Side-chain changes at a nanobody's interface with a DUF5605 domain

The starting design was a 115-residue nanobody that sat against a DUF5605 domain-containing protein from the Terrabacteria group. All structures and outcomes described here were computed rather than measured, with each design judged at its predicted interface. Residues are numbered sequentially along each chain, not by an antibody scheme.

Target sequence: MNPEEVLWWSKGGKLTGSSPDRIAFLRRIVEESPGGVLDPLPSDWDVPCAGVKDDYYLYYFGFNQPKFRNMNRKAGIHYRVEIIDTWNMTVETLPGTYEGSFRIELPGTQYMAVRLTRAVS

Starting nanobody: EVQLVESGGGLVQTGDSLRLSCAASGSIIGGGTAAWFRQAPGKQRELVARVWGNGNTNYADFAKVRFTISRDTAKQTVYLQMSSLRPEDTAVYYCAVFAGFRHYWGQGTQVTVSS

Co-folded model of the target and the binder:
Amino acid sequence: MNPEEVLWWSKGGKLTGSSPDRIAFLRRIVEESPGGVLDPLPSDWDVPCAGVKDDYYLYYFGFNQPKFRNMNRKAGIHYRVEIIDTWNMTVETLPGTYEGSFRIELPGTQYMAVRLTRAVS
Amino acid sequence: EVQLVESGGGLVQTGDSLRLSCAASGSIIGGGTAAWFRQAPGKQRELVARVWGNGNTNYADFAKVRFTISRDTAKQTVYLQMSSLRPEDTAVYYCAVFAGFRHYWGQGTQVTVSS
């Protein structure tokens, strides 16, 4: 057993044992954002939203356990929708594009995010 | 490189049952989302069913009663049990796994339901 792993465990080291992979996952999510930054945006829900108005929205649900979310976006702008599990480090890209009002199904677990990216024709 | 291979498709009659299998050549099932999609000629690919990493499932409305998704993480296989098949279920069925930033897709298996 590595002594640093034991010390890490005594200070919450179990979380740190997975932290490098999760940090790399989250860093890539940020780097994929326009300009490599996450600027705050108004949200339709009581959750943080960041991105670029009309072009990119990243919602983070934190401790909420959403089973779905209804999105209300401007008609005429089509989005690619991705479901992001920040805990298990997965990205699911929904097929096709979405516009206007639409429903996104979610697993009902914590630490979920949803990403809308304006589709290019 | 990990691949997904679907099997179990074929020609069946209305009312029949069919079980699709999707085998992964590596260990990618269980840590992410596994799903079945289908695409009929001239139509967009649509979700049939998914199983999340935590084991929770989600189904399209047309599949909720008649289809069941399951997985066997030891065998690295995803299944779609289809019952009460209808001609409208005729499509190519695709297996997908979403693990990390990687999206794995099978080549598809044809399901044809005759009246």

The binder's CDR3 lay along the target strand running from Met89 to Thr93, with Phe101 reaching a neighbouring helix. In CDR2, Arg50 paired with target Glu92, while Trp52 rested on target Glu105, Leu106 and Pro107. Framework residue Phe37 touched target Pro95. Every change below was made to the binder's current lead, initially this starting design.

The pair p.Arg50Tyr/p.Phe101Tyr was predicted to strongly disfavor binding. Arg50 had formed a salt bridge with target Glu92, and Phe101 had nestled among target Phe25, Arg28, Ile29 and Val91. The variant could not be placed reliably. Losing a charge pair or pushing a hydroxyl into a largely oily patch could each be costly, but this design could not separate the two.

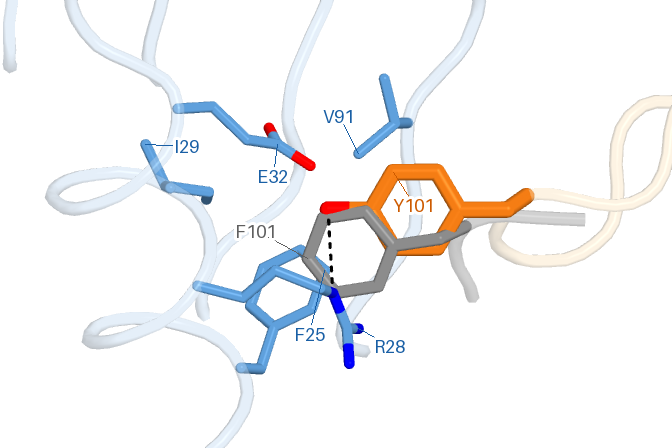
The p.Phe101Tyr change, with the old side chain in gray, the new one in orange, and target Phe25, Arg28, Ile29, Glu32 and Val91 in blue. Here and below, any dashes link polar atoms that lie close in one sampled model; a bond that most other predictions lack is treated as absent in the text.

The p.Gly100His variant was expected to bind more weakly than the current lead. Gly100 had made backbone-to-backbone hydrogen bonds with target Met89 and Val91, and with histidine no dependable pose emerged. Such bonds bring two chains very close, perhaps too close to admit a ring.

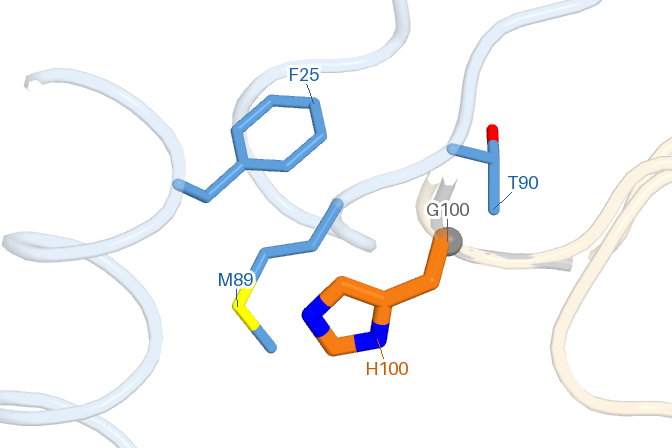
The p.Gly100His change beside target Phe25, Met89 and Thr90.

In the model, p.Trp52Glu rendered the binder less sticky toward the target. Tryptophan had covered target Glu105, Leu106 and Pro107, whereas the glutamate variant had no convincing placement. The change probably removed useful packing surface while bringing a negative charge near Glu105.

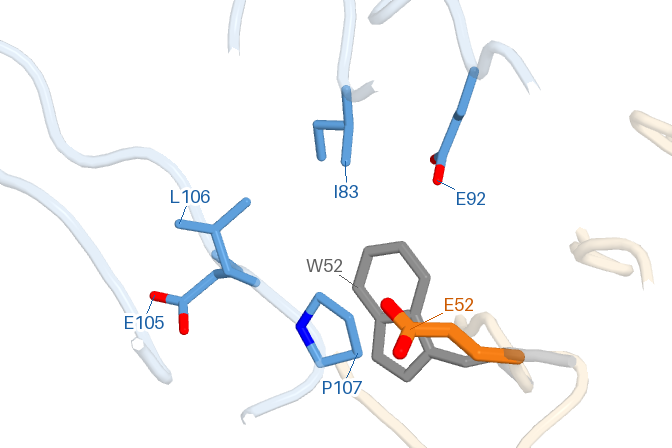
The p.Trp52Glu variant laid onto the earlier pose, with target Ile83, Glu92, Glu105, Leu106 and Pro107.

Next came p.Gly53Ile/p.Phe101Trp, and the predicted hold on the target was much tighter. Gly53 had lacked a steady partner, but isoleucine packed against target Asn88. Trp101 kept the contacts of phenylalanine and also reached Glu32 on the target helix. The added surface apparently outweighed the loss of Arg50's packing on target Glu92 and Gly100's bond to target Met89, although neither change could take the credit alone. This design became the current lead.

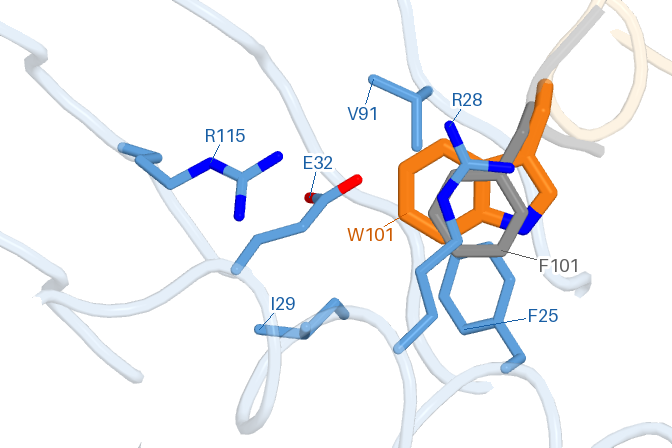
The p.Phe101Trp change among target Phe25, Arg28, Ile29, Glu32, Val91 and Arg115.

For the mutant p.Trp52Leu/p.Trp101Leu, computed binding was greatly diminished. Trp52 had spanned target Ile83 and Glu105 to Pro107, while Trp101 had lain against the helix and target Val91. With two leucines, the pose became uncertain. Leucine is hydrophobic but lacks a broad, flat face, which one or both sites may have needed.

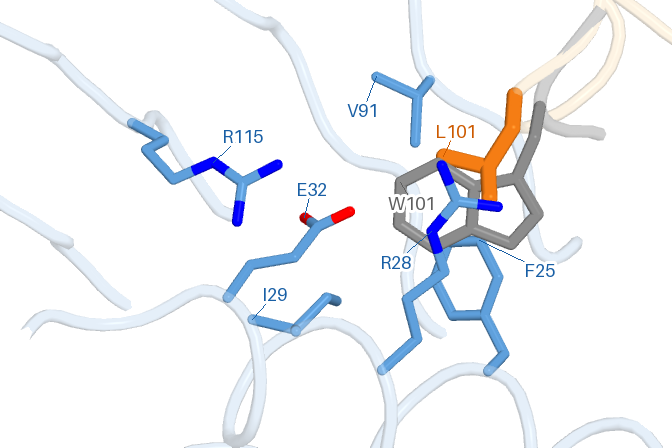
The p.Trp101Leu change laid onto the earlier pose, with target Phe25, Arg28, Ile29, Glu32, Val91 and Arg115.

In CDR2, p.Asn58Ser was predicted to favor binding. Asparagine had packed on target Glu105, whereas serine only grazed Glu105 and Leu106. Elsewhere, the binder's Gln44 gained packing on target Gly96 and a hydrogen bond to the Thr97 backbone, and Arg50 again packed on target Glu92, though His103 lost a bond to target Thr93. The smaller side chain may have let the whole binder settle better. This design became the current lead.

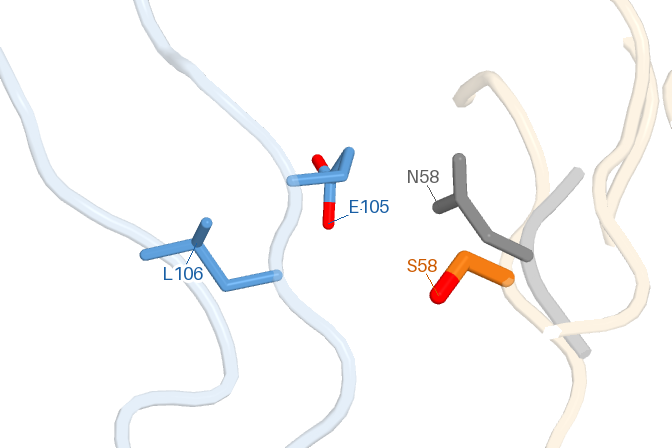
The p.Asn58Ser change next to target Glu105 and Leu106.

The p.Ile53Leu/p.Phe98Ile variant was expected to show far weaker binding than the current lead. Both positions kept their partners, target Asn88 and Glu92 respectively. However, Gln44 lost its new contacts and Arg50 its packing, while Asn54 and His103 gained others. The altered shapes may have shifted the binder, with the responsible change left unclear.

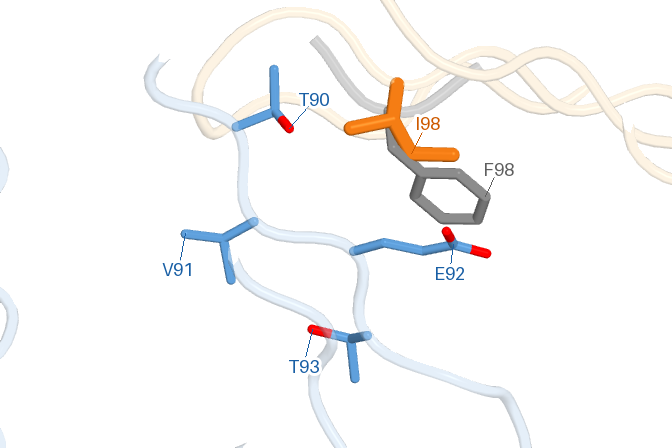
The p.Phe98Ile change beside target Thr90, Val91, Glu92 and Thr93.

As modelled, p.Trp52Phe made the binder much less sticky. Phenylalanine still touched target Leu106 and Pro107 but no longer reached Ile83 or Glu105, and framework residues Gln44 and Arg45 lost their hold on the target's Pro95 to Thr97 loop. An aromatic ring alone seemed insufficient where tryptophan's full span had fitted.

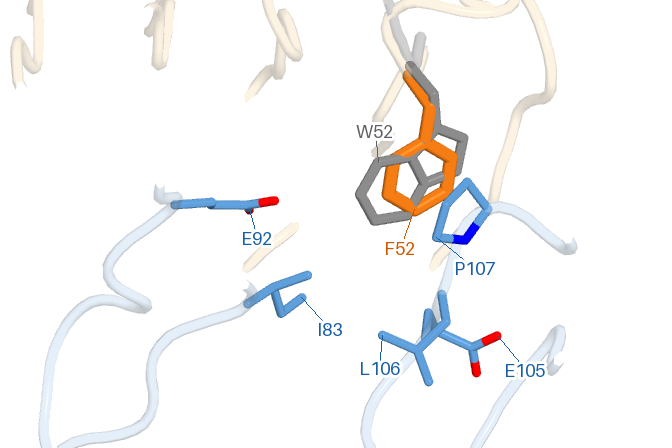
The p.Trp52Phe change with target Ile83, Glu92, Glu105, Leu106 and Pro107.

With p.Tyr59Lys/p.Gly100Val, the predicted hold was far looser. Tyr59 had only brushed target Glu105, and lysine found no stable partner despite its complementary charge. Val100 packed on target Met89 but gave up the backbone bond to Val91, and Trp101 also lost touch with that target residue. Valine plausibly wedged CDR3 away from the strand, though the lysine may have contributed to the result.

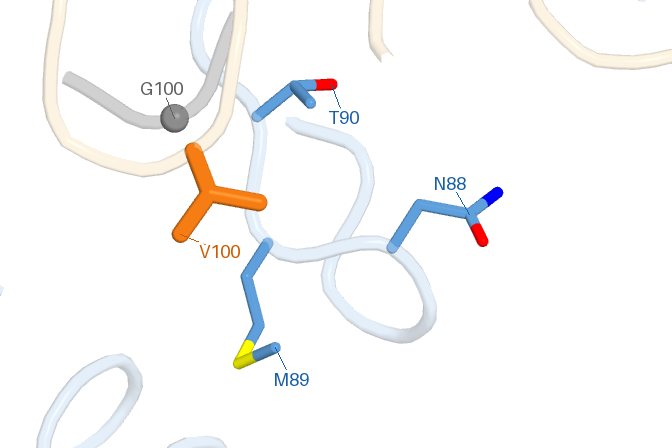
The p.Gly100Val change near target Asn88, Met89 and Thr90.

In the mutant p.Ile53Asn, predicted binding was sharply diminished. Asparagine kept the packing on target Asn88 and even added a hydrogen bond to it, while the binder's Trp105 lost contact with target Pro95. A polar group must give up water to form such a bond, so the exchange may have been worth less than isoleucine's nonpolar, branched shape.

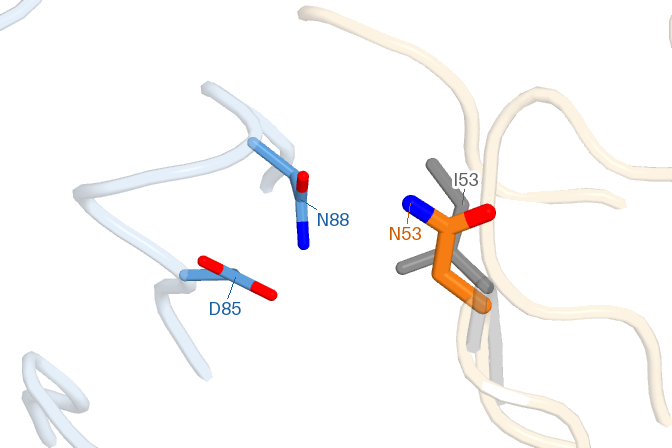
The p.Ile53Asn change beside target Asp85 and Asn88.

The pair p.Thr33Val/p.Phe98Val was computed to disfavor binding strongly. Position 33, in CDR1, stayed marginal, skimming target Thr90 as well as Glu92. Val98 still packed on target Glu92, but Gln44 and Arg45 came away from the target loop. As with isoleucine at 98, a smaller side chain may have supported the pose poorly, although neither was tested alone.

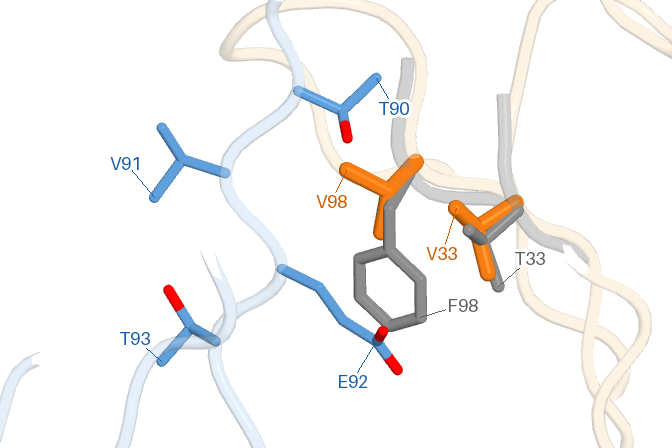
The p.Thr33Val/p.Phe98Val changes with target Thr90, Val91, Glu92 and Thr93.

The p.Arg50Lys/p.Gly100Ser variant was expected to bind far more weakly than the current lead. Lysine preserved the salt bridge to target Glu92 but not arginine's packing, and serine preserved the backbone bond to target Val91. Gln44 and Arg45 again lost their loop contacts. Keeping the charge pair was apparently not enough, though either change could have caused the decline.

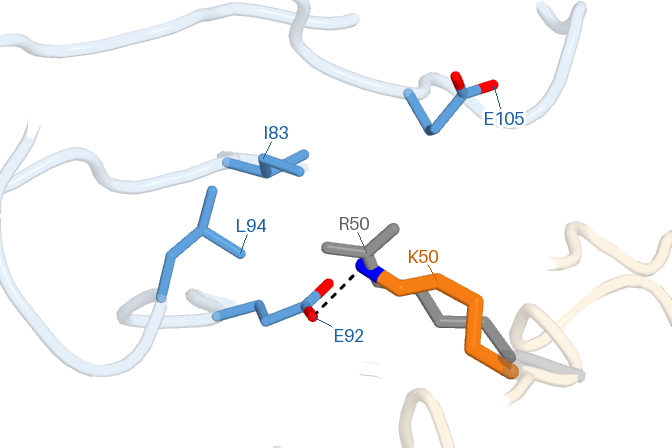
The p.Arg50Lys change among target Ile83, Glu92, Leu94 and Glu105.

In the prediction, p.Gly100Thr left the binder much less sticky. Threonine packed on target Met89 and hydrogen-bonded to its backbone, but glycine's bond to target Val91 was gone. The new contacts seemed a poor substitute for close pairing with the strand.

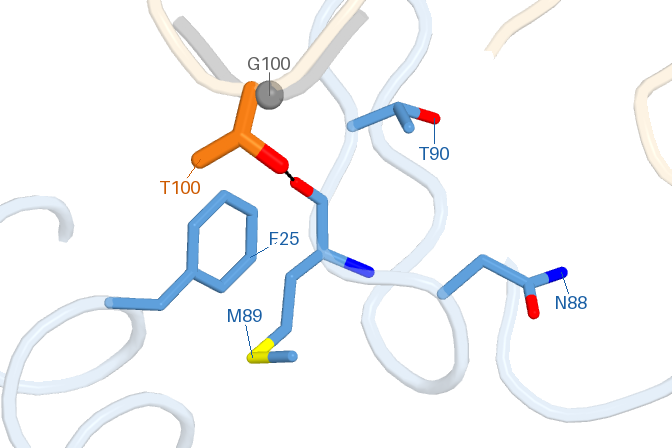
The p.Gly100Thr change near target Phe25, Asn88, Met89 and Thr90.

The next change was p.Phe98Tyr, and the modelled hold was much looser. The ring still packed on target Glu92, but Gln44 and Trp105 lost their contacts with the target's Pro95 to Thr97 loop. Only a hydroxyl had been added, which suggested that this site was sensitive to small differences in shape or polarity.

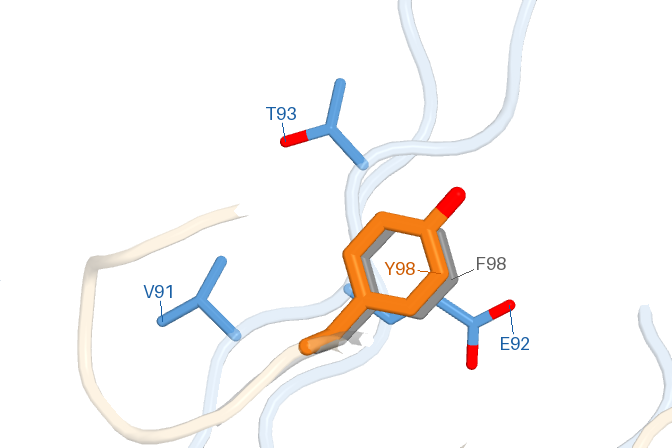
The p.Phe98Tyr change beside target Val91, Glu92 and Thr93.

For the mutant p.Gly100Ala, computed binding was greatly diminished. Alanine kept the backbone bond to target Val91 and restored the one to Met89, so the contacts did not explain the result. Since every replacement here had fared worse, the loop may have needed glycine's minimal size or its unusual backbone freedom.

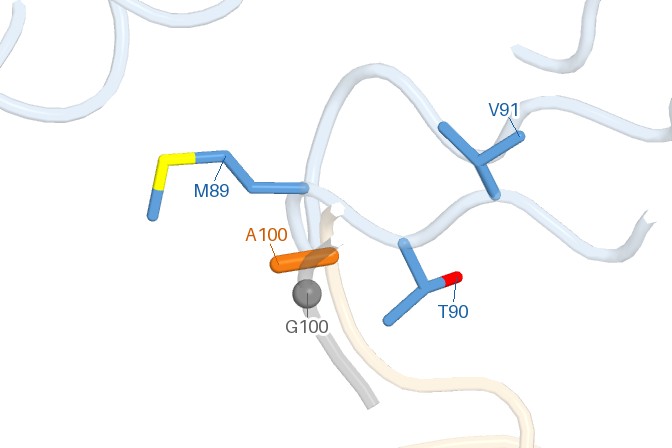
The p.Gly100Ala change along target Met89, Thr90 and Val91.

On its own, p.Arg50Tyr was predicted to favor binding. Tyrosine replaced the salt bridge to target Glu92 with a hydrogen bond and packed on both Glu92 and Glu105. The binder's Ser58 gained a bond to the backbone of target Leu106, and His103 traded its bond to the target's Val91 backbone for one to Thr93's, also packing on Glu92. A ring with a polar tip seemed to suit this space better than a positive charge. The earlier setback with Tyr50 may therefore have come from Tyr101 or from the different surrounding sequence. This design became the current lead.

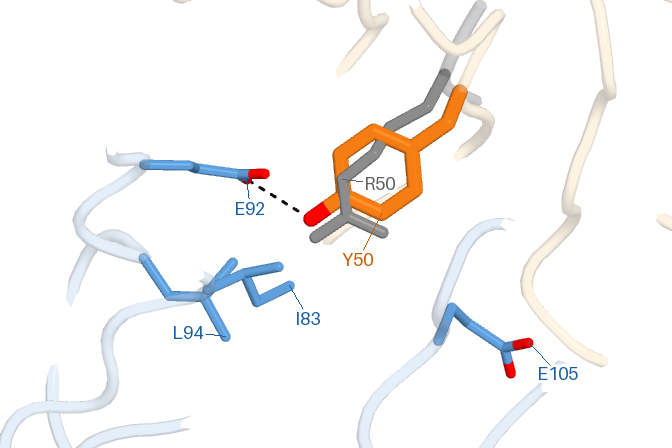
The p.Arg50Tyr change among target Ile83, Glu92, Leu94 and Glu105.

The p.Tyr50Asp variant was expected to show far weaker binding than the current lead. Tyrosine had contacted target Glu92 and Glu105, and with aspartate no reliable pose was found. A short acidic side chain would probably leave a gap and be repelled by both glutamates.

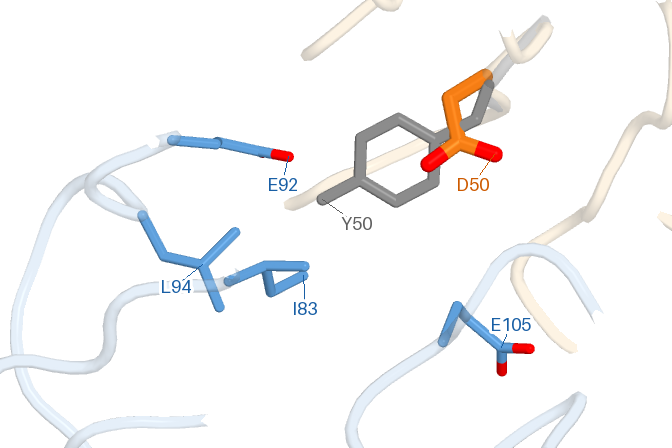
The p.Tyr50Asp variant laid onto the earlier pose, with target Ile83, Glu92, Leu94 and Glu105.

In the model, p.Asn56Asp rendered the binder much less sticky. Asn56 had hydrogen-bonded to the backbone of target Pro107, and the variant could not be positioned with any certainty. Proline's backbone offers only a carbonyl acceptor, so the likely cause was that charged aspartate, though nearly identical in shape, had no hydrogen to donate.

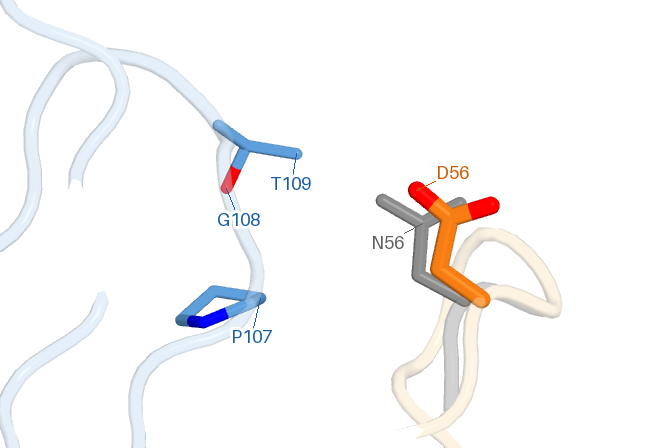
The p.Asn56Asp variant laid onto the earlier pose, with target Pro107, Gly108 and Thr109.

The best design overall carried p.Arg50Tyr/p.Gly53Ile/p.Asn58Ser/p.Phe101Trp. It was predicted to bind far better than the starting nanobody, and its interface was modelled with confidence.

Final nanobody: EVQLVESGGGLVQTGDSLRLSCAASGSIIGGGTAAWFRQAPGKQRELVAYVWINGNTSYADFAKVRFTISRDTAKQTVYLQMSSLRPEDTAVYYCAVFAGWRHYWGQGTQVTVSS

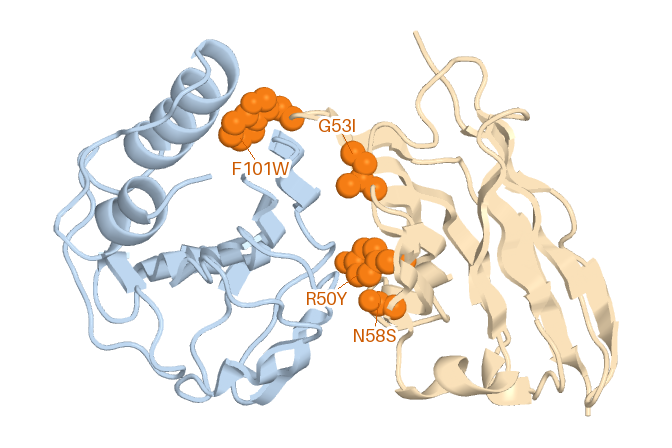
The whole final complex, with the target in pale blue, the binder in pale orange and the side chains that differ from the start as orange spheres.

Taken together, the predictions favored a binder that lay close along the target's Met89 to Thr93 strand, with glycine at 100 and phenylalanine at 98. They favored tryptophan at 52 across target Ile83 and Glu105 to Pro107, and tyrosine at 50 between target Glu92 and Glu105. Tryptophan at 101 against the target helix and isoleucine at 53 against target Asn88 were favored as a pair. Small serine at 58 and hydrogen-donating asparagine at 56 suited the target backbone at Leu106 and Pro107, and the better designs also kept framework contacts with the target's Pro95 to Thr97 loop. The predictions argued against acidic residues at 50, 52 or 56, smaller side chains at 52, a polar amide at 53, an added hydroxyl at 98, and any of the side chains tried in place of Gly100.